A tryptophan on one helix of the target, a DUF1638 domain-containing protein from Desulfitobacterium, was the landmark of this site. Acidic residues, a tyrosine and a lysine preceded it in the chain, and a run of aliphatic side chains followed it.

Target sequence: MHTNPNGLVIACKVLKDQLEVLGDLPYETIYLEQGLHRTPKLLTEEIQGVIDKNPHYNLIILGYGLCSRAVIGLRARPHQTMIIPRIDDCIGLSLGERAKYFEQFKLYPGTYYFTKGWTEVGEDPLKEYKRTVEKYDEETAEWTIRSLLANYVRTVYIKTSELDDKLAVDYIKEFARFFNLRYEEMTGSLDYLQKLIFGPWDKDFIVVKGEALTDERFASPNL

Starting minibinder, 64 residues: SRRRRRARRLMRKVVAAYRDRLEEYGGEYPDEDEEFEARLNGGEDVTLQELIDILRGWFRALQQ

Modelled complex:
């Protein structure tokens, strides 16, 4: 049996620009569409399919959090180690530390977050509004899409200096005005993503070998 | 009544938009949402709150 020291990264496409800022990644990287979060079972099947097709890698790194439980039940082969960030979603990765994510969620519920990458390749209510108007009509779009944001009060642009972009700012301000939300900015960090790719994989990560990923692994021992 | 018929027509359009979007991503239509749609199309009483709850469940990719 041949041990392969190389790794495979499977990540949500909204993280692509941030991961590229880290430089040349040491691992092959496969991106999946953010819209798959609409159908968590299909997202699970897509991720598992990629894992199954790639038995040569010793290391499988997931650029996903819990993601509506889509990662629960994923299993790599017995020789493969799987690394998952212990966070609910990709927004926590972009904030750069797990504690910052939980603080924001506790203090400021009803927040819609963006990164530059999310504005470019992610699904969001403004894009869906425009698509619904195009295919149906404004009454349908108004009723469906504004209802989704009824409990939101602000939108936050998570900025990293390497990726900051006036087009992203303009888009997110348009989003905020359209939905009558406060526009705010926060400084993000690539630290969590850097640790995901390069280690060390401390308590903010789940490391699994020889067993399926379970939701108990996402519970914080100290939070 | 006329108002009731207008509201029902809007609800049917809204459900159609949801189904269309779910199918675009290849998703399975949940059994509970099929039950709601069957009640709606069969003329049974449905509430606006029920529709809002289903919309939030169907549009997971749009919510955080």
């Amino acid at each position: 049996m041949h041990t392969n020291p190389n790794g495979l990264v499977i990540a949500c496409k909204v993280l692509k620009d941030q991961l590229e800022v880290l430089g040349d990644l040491p691992y092959e990287t496969i991106y999946l569409e953010q819209g798959l979060h609409r159908t968590p079972k299909l997202l699970t099947e897509e991720i598992q399919g990629v894992i199954d097709k790639n038995p040569h890698y010793n290391l499988i790194i997931l650029g996903y959090g819990l993601c509506s439980r889509a990662v629960i039940g994923l299993r790599a082969r017995p020789h493969q180690t799987m690394i998952i960030p212990r966070i609910d979603d990709c927004i926590g990765l972009s904030l750069g530390e797990r504690a910052k994510y939980f603080e924001q969620f506790k203090l400021y519920p009803g927040t819609y977050y963006f990164t530059k990458g999310w504005t470019e390749v992610g699904e969001d209510p403004l894009k869906e509004y425009k698509r619904t108007v195009e295919k149906y009509d404004e009454e349908t779009a108004e009723w469906t899409i504004r209802s989704l944001l009824a409990n939101y009060v602000r939108t936050v642009y998570i900025k990293t200096s390497e990726l900051d972009d006036k087009l992203a700012v303009d888009y997110i301000k348009e989003f905020a005005r359209f939905f009558n939300l406060r526009y705010e900015e926060m400084t993000g960090s690539l630290d969590y993503l850097q640790k995901l790719i390069f280690g060390p994989w401390d308590k903010d990560f789940i490391v699994v070998k020889g067993e399926a990923l379970t939701d108990e692994r996402f519970a914080s021992p100290n939070l | 009544s006329r108002r009731r018929r207008r509201a029902r027509r809007l609800m049917r359009k809204v459900v159609a938009a949801y189904r269309d979007r779910l199918e675009e991503y290849g998703g399975e239509y949940p059994d509970e949402d099929e039950e709601f749609e069957a009640r709606l199309n069969g003329g049974e009483d449905v509430t606006l709150q029920e529709l809002i709850d289903i919309l939030r469940g169907w549009f997971r990719a749009l919510q955080q």

The structures here were computed, and every verdict on binding came from a prediction about the interface, with nothing measured. At the start, the binder's helix 1 ran past target K135, Y136 and D137. Its helix 3 crossed the tryptophan, W143, and carried the C-terminal tail toward target Y112, Y113 and Y152. Each step edited the best design so far, the parent.

The first step, A to R at position 17 in helix 1, weakened the predicted association with the target. The alanine had rested against target Y136, whereas the arginine variant could not be placed reliably. There may have been too little room for a long, charged side chain.

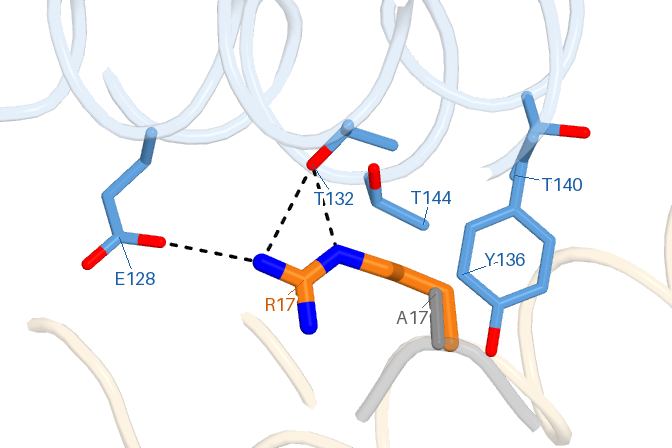
A to R at position 17, with the old side chain in gray, the new one in orange, and target residues including T132, Y136 and T140 in blue. These views use one predicted model apiece and draw its polar contacts as dashes; only those that persist from model to model count as bonds in the text.

D to R at position 20, a turn further along, was classed as affinity-reducing in the prediction. The aspartate had formed a salt bridge with target K135. No trustworthy pose emerged for the variant, but reversing the charge would presumably have turned that attraction into repulsion.

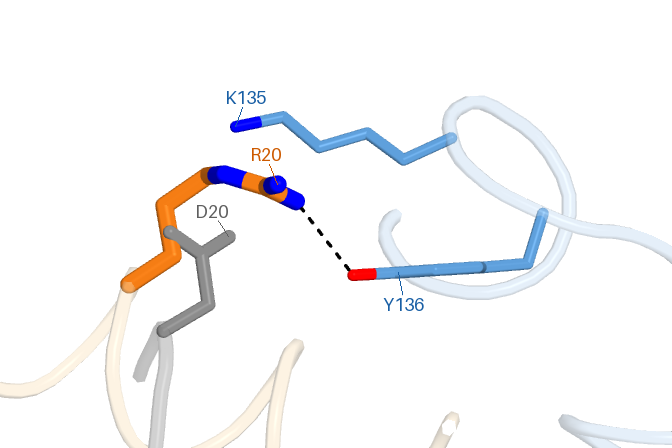
D to R at position 20, beside target K135 and Y136.

With L to Q at position 48 in helix 3, engagement with the target was predicted to intensify, and the variant became the parent. Both side chains lay against target W143, so the local contacts did not explain the gain. Farther off, binder Q63 acquired packing against target L148 and a hydrogen bond to its backbone.

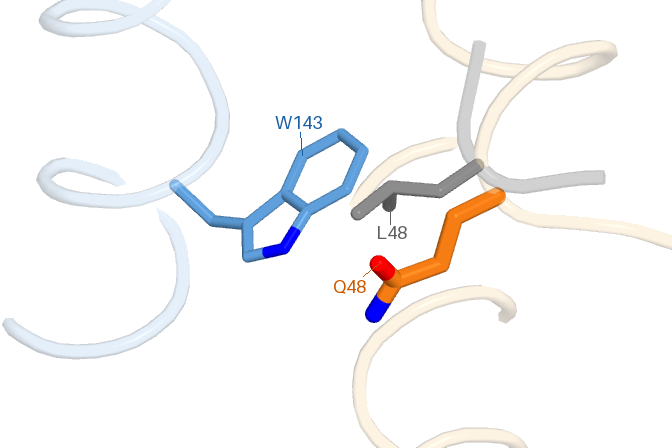
L to Q at position 48, beside target W143.

Q to I at position 63, in the tail, gave a better predicted binder and was carried forward. Isoleucine gave up the hydrogen bond but stayed against target L148, a plausible partner for a hydrocarbon side chain. Helix 1 also adjusted: E24 gained a salt bridge to target K135, while A17 made a backbone hydrogen bond to target Y136 and R21 settled against that ring. Binder Y25 lost target G35 and E123, and W58 lost target R38, so the net gain need not have been local.

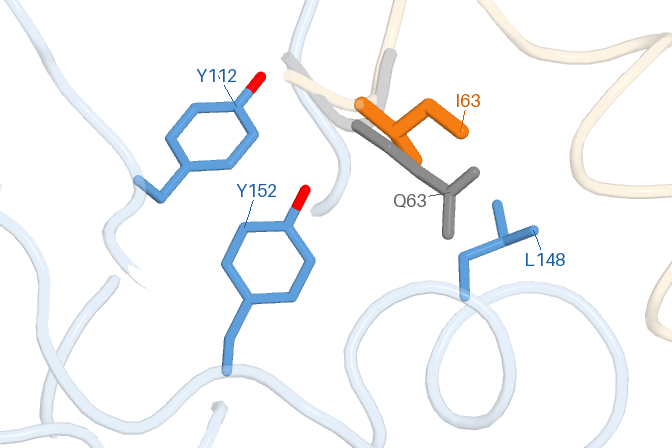
Q to I at position 63, with target Y112, L148 and Y152.

R to Q at position 21 strengthened the modelled association and was also kept. This helix 1 arginine had made a salt bridge with target E128, but it sat near the target's positive R38, R131 and K135. Glutamine preserved the packing against target Y136, and binder W58 returned to target R38. Relief from repulsion probably outweighed the lost salt bridge.

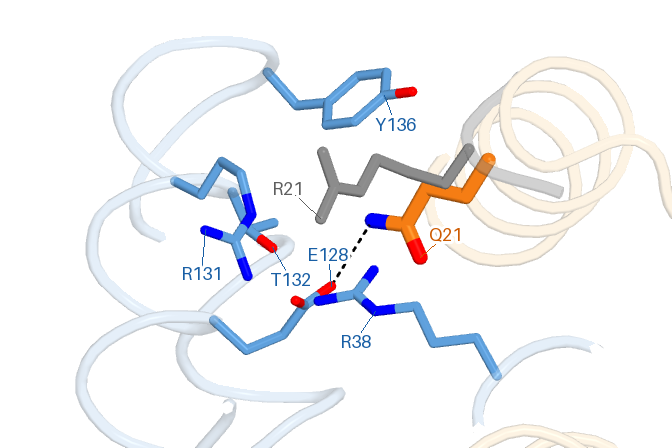
R to Q at position 21, among target R38, E128, R131, T132 and Y136.

I to R at position 63 came out as affinity-reducing in the calculation, so isoleucine stayed. In this parent it only grazed target Y112, and arginine did little more, brushing Y112 and Y152. Such faint contacts offered no clear reason for the decline.

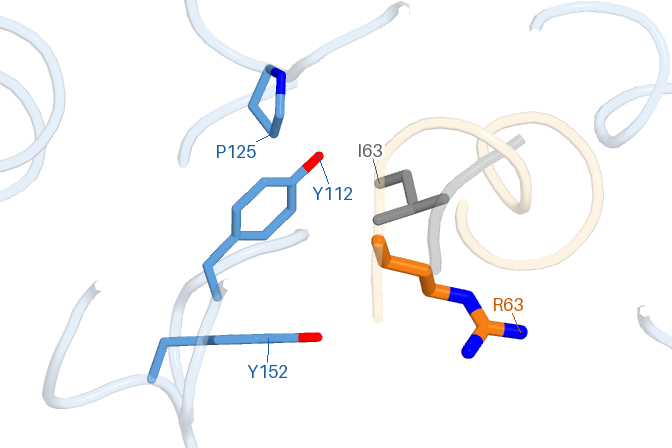
I to R at position 63, with target Y112, P125 and Y152.

After K to R at position 13 in helix 1, predicted engagement faded sharply. Arginine formed salt bridges with target D137 and E139, just as lysine had, and binder R56 even added a hydrogen bond to the backbone of target S147. The contacts left the loss unexplained, but conserving the charge was evidently not enough.

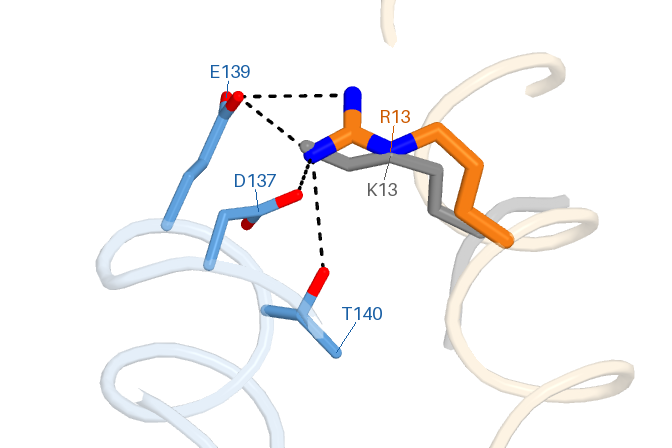
K to R at position 13, near target D137, E139 and T140.

L to M at position 62, at the end of helix 3, was predicted to bind on a par with the parent. Leucine had been only skimming target R38. Methionine lay along target E123, D124, P125 and E128 and made a backbone hydrogen bond to Y112, while binder R60 bonded to the backbone of target R38. The starting design had made these same contacts with leucine, so they were not peculiar to methionine. Leucine was retained.

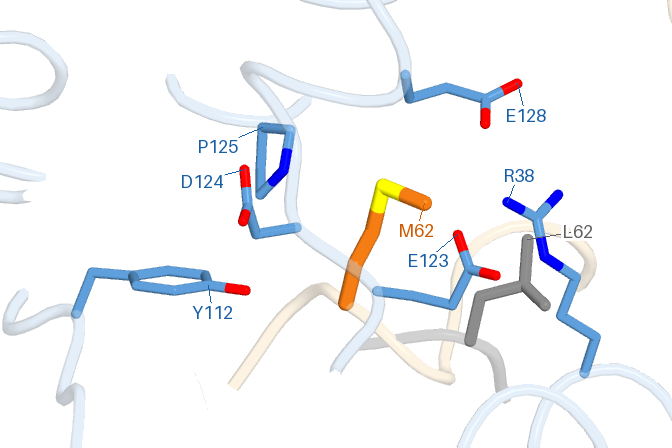
L to M at position 62, with the old binder superposed on the new pose, amid target R38, Y112, E123, D124, P125 and E128.

R to Q at position 56 in helix 3 weakened the computed association. Arginine had leaned on target L148, which glutamine scarcely reached. The arginine's value may have lain in its length, since its methylene groups can cover a hydrophobic neighbour while the charge stays in solvent.

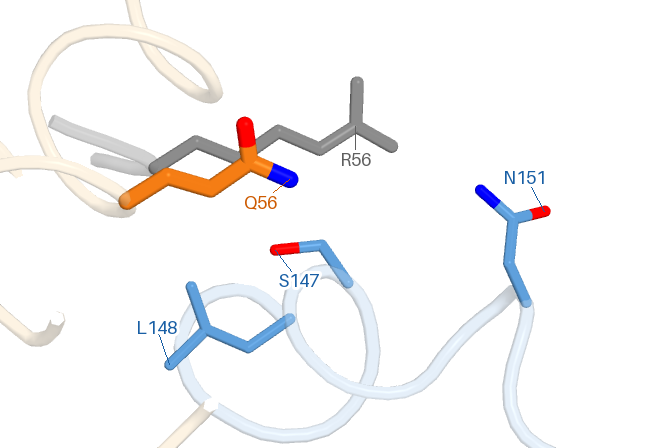
R to Q at position 56, near target S147, L148 and N151.

L to N at position 55 was predicted to be strongly affinity-reducing. Leucine had sat against target W143 and T144, and asparagine kept both while adding a hydrogen bond to the T144 backbone. Helix 1 gained some packing nearby, but the salt bridges from binder K13 to target E139 and from binder E24 to target K135 disappeared, as did the contact of Q48 with the tryptophan. A polar amide was probably a poor substitute for leucine against the indole ring, hydrogen bond notwithstanding.

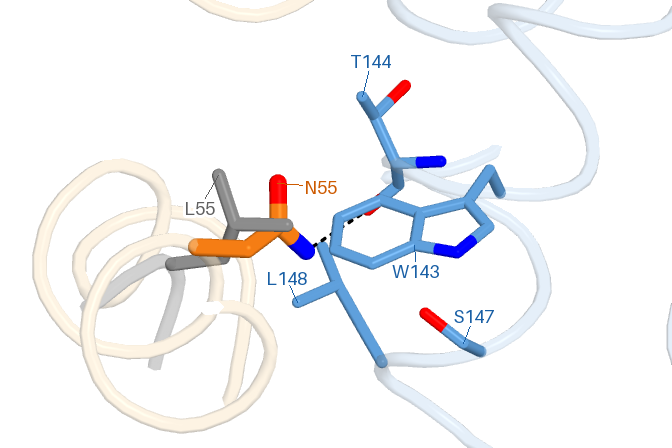
L to N at position 55, with target W143, T144, S147 and L148.

With Q to K at position 21, modelled engagement fell steeply. Lysine left target Y136 for a salt bridge with E128 and a hydrogen bond and packing with T132, and binder Y25 also bonded to target E128. Both arginine and lysine had now paired with E128 and still fared worse than glutamine, which suggested that positive charge was unwelcome so near the target's basic residues.

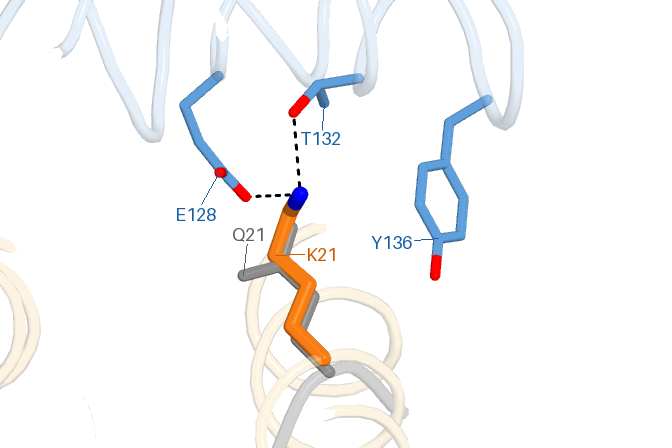
Q to K at position 21, beside target E128, T132 and Y136.

L to M at position 10 in helix 1 made a far poorer predicted binder than the parent. Either residue contacted target E139 and W143. Elsewhere, binder V14 gained target T144 as F59 lost it, and W58 slipped off target R38. Branched leucine may have seated the helix better than flexible methionine, although the local contacts showed no difference.

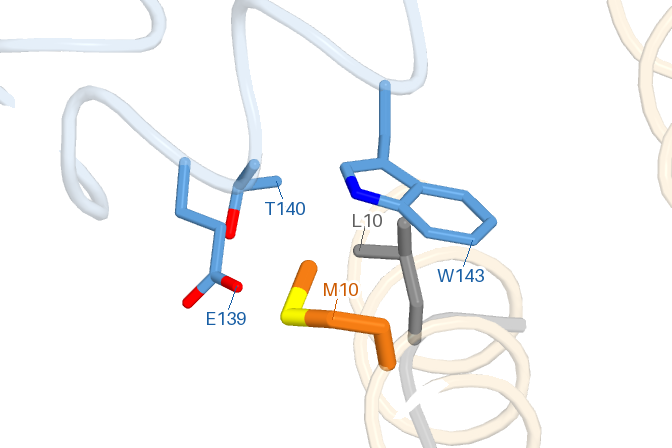
L to M at position 10, near target E139, T140 and W143.

D to M at position 20 greatly weakened the predicted association. In this parent the aspartate combined its salt bridge to target K135 with a hydrogen bond and packing against Y136. Methionine managed only a glancing touch on the tyrosine, and a new hydrogen bond from binder Y25 to target E123 did not compensate. Together with the earlier arginine, this pointed to a need for the carboxylate.

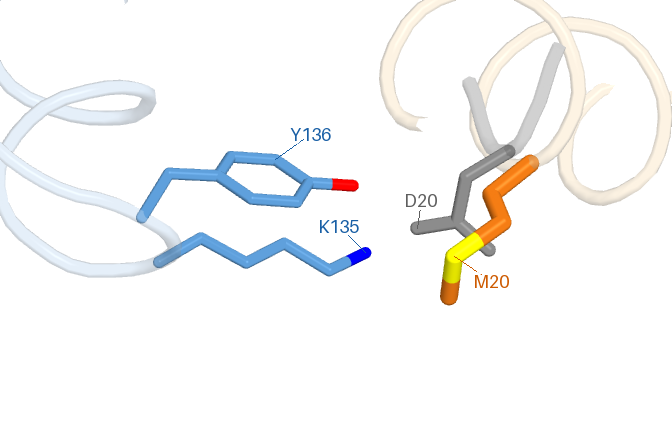
D to M at position 20, beside target K135 and Y136.

E to N at position 24, on the next turn of helix 1, was computed to be strongly affinity-reducing. Glutamate had also paired with target K135, whereas the shorter, neutral asparagine found no lasting partner. Binder Q21 and Y25 picked up contacts, but K13 lost target E139 and F59 lost target E128. The target's lysine seemed best served by acids at both 20 and 24.

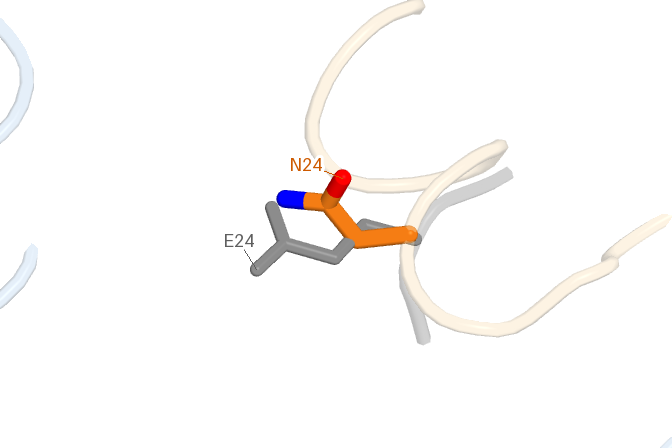
E to N at position 24, with the old binder superposed on the new pose and no target residue near enough to draw.

The next step combined Y to V at position 25, F to Y at position 59 and I to R at position 63. Predicted engagement intensified, and all three passed into the parent. In helix 1, Y25 had rested on target R38, while valine only skimmed T39 and L42. In helix 3, the new tyrosine kept target T144 and exchanged E128 and L148 for I145. In the tail, where isoleucine had hardly reached the target, arginine stretched across L148, L149 and Y152.

Elsewhere, binder V14 and L62 gained packing and W58 made a backbone hydrogen bond to target R38, while Q48 and R56 drew back from target W143 and L148. Arginine at 63 had been unfavorable alone, so its companions may have changed how the tail was seated, but no single edit could be credited.

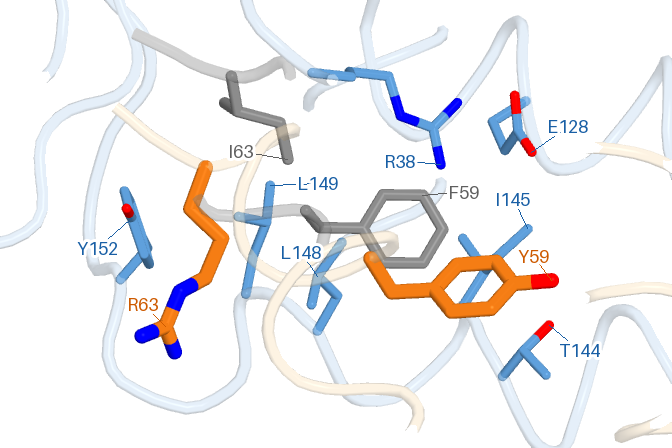
F to Y at position 59 and I to R at position 63, with target residues including T144, I145, L148, L149 and Y152.

R to A at position 63 yielded a poorer predicted binder than this new parent. Alanine made a backbone hydrogen bond to target Y152 but surrendered the packing across L148, L149 and Y152. New contacts from binder Q48, W58 and Y59 did not make up for it. In this setting, the long side chain appeared to be useful.

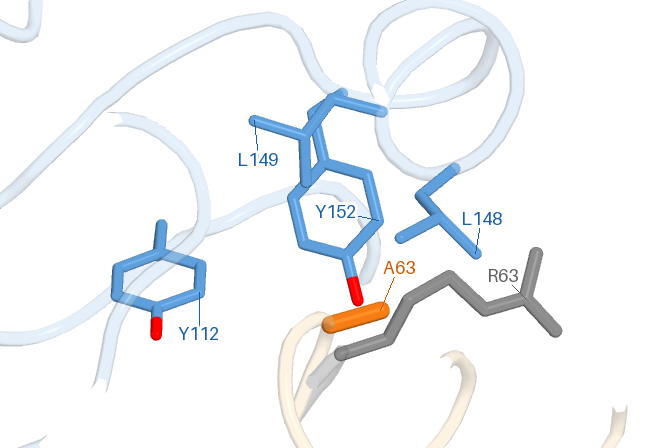
R to A at position 63, with target Y112, L148, L149 and Y152.

Together, Q to E at position 48, L to Y at position 62 and R to L at position 63 weakened the modelled association. Glutamate lay against target W143, which glutamine had only brushed. Tyrosine kept the contacts of L62 except target L148. Leucine at 63 held L148 and made a backbone hydrogen bond to Y152, but no longer covered L149 or Y152. Among other shifts, binder R6 gained a salt bridge to target E139, while W58 and Q64 lost backbone hydrogen bonds to target R38 and Y152. Thinner packing around the tail was a possible cause, though the edits could not be separated.

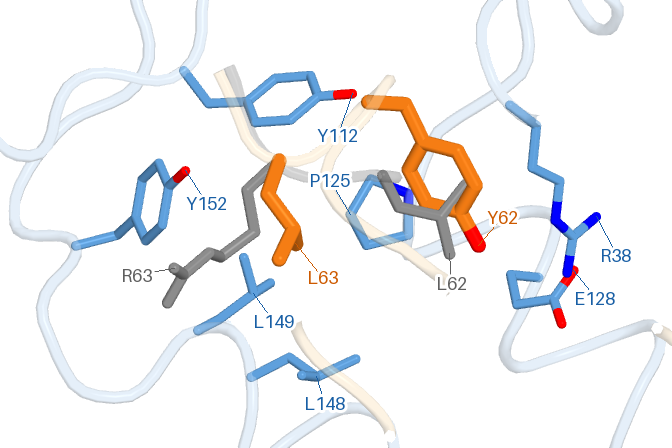
L to Y at position 62 and R to L at position 63, with target residues including R38, Y112, P125, L148 and Y152.

The best design was therefore the parent formed by the joint edit at 25, 59 and 63, and it was predicted to bind far better than the start. Its net edits were R to Q at 21, Y to V at 25, L to Q at 48, F to Y at 59 and Q to R at 63.

Final sequence: SRRRRRARRLMRKVVAAYRDQLEEVGGEYPDEDEEFEARLNGGEDVTQQELIDILRGWYRALRQ

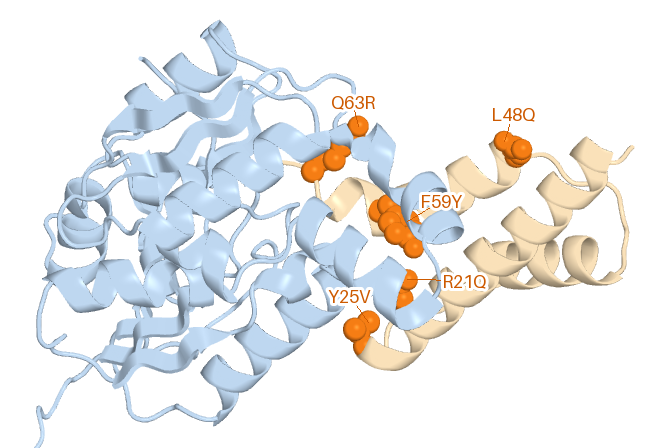
The final complex, with the target in pale blue, the binder in pale orange and the side chains that differ from the start as orange spheres.

Overall, the predictions favored a binder that surrounded target W143 with aliphatic side chains, notably leucines at 10 and 55, accompanied by V14, L51 and I52, with glutamine preferred to leucine at 48. Along helix 1 they favored lysine at 13 for target D137 and E139, a small residue at 17 and neutral glutamine at 21 against Y136, and acids at 20 and 24 for K135. At the C-terminal end, the preferred arrangement put leucine at 62 near target P125, where methionine had done about as well, and arginine at 63 across L148, L149 and Y152, the latter only in the company of V25 and Y59.

They disfavored positive charge at 17, 20 or 21, the loss of either acid, a polar amide at 55, and shortening the arginine at 56 or cutting the one at 63 back to alanine. Even conservative edits, methionine at 10 and arginine at 13, carried large predicted costs, and an added hydrogen bond or salt bridge was no assurance of a better design.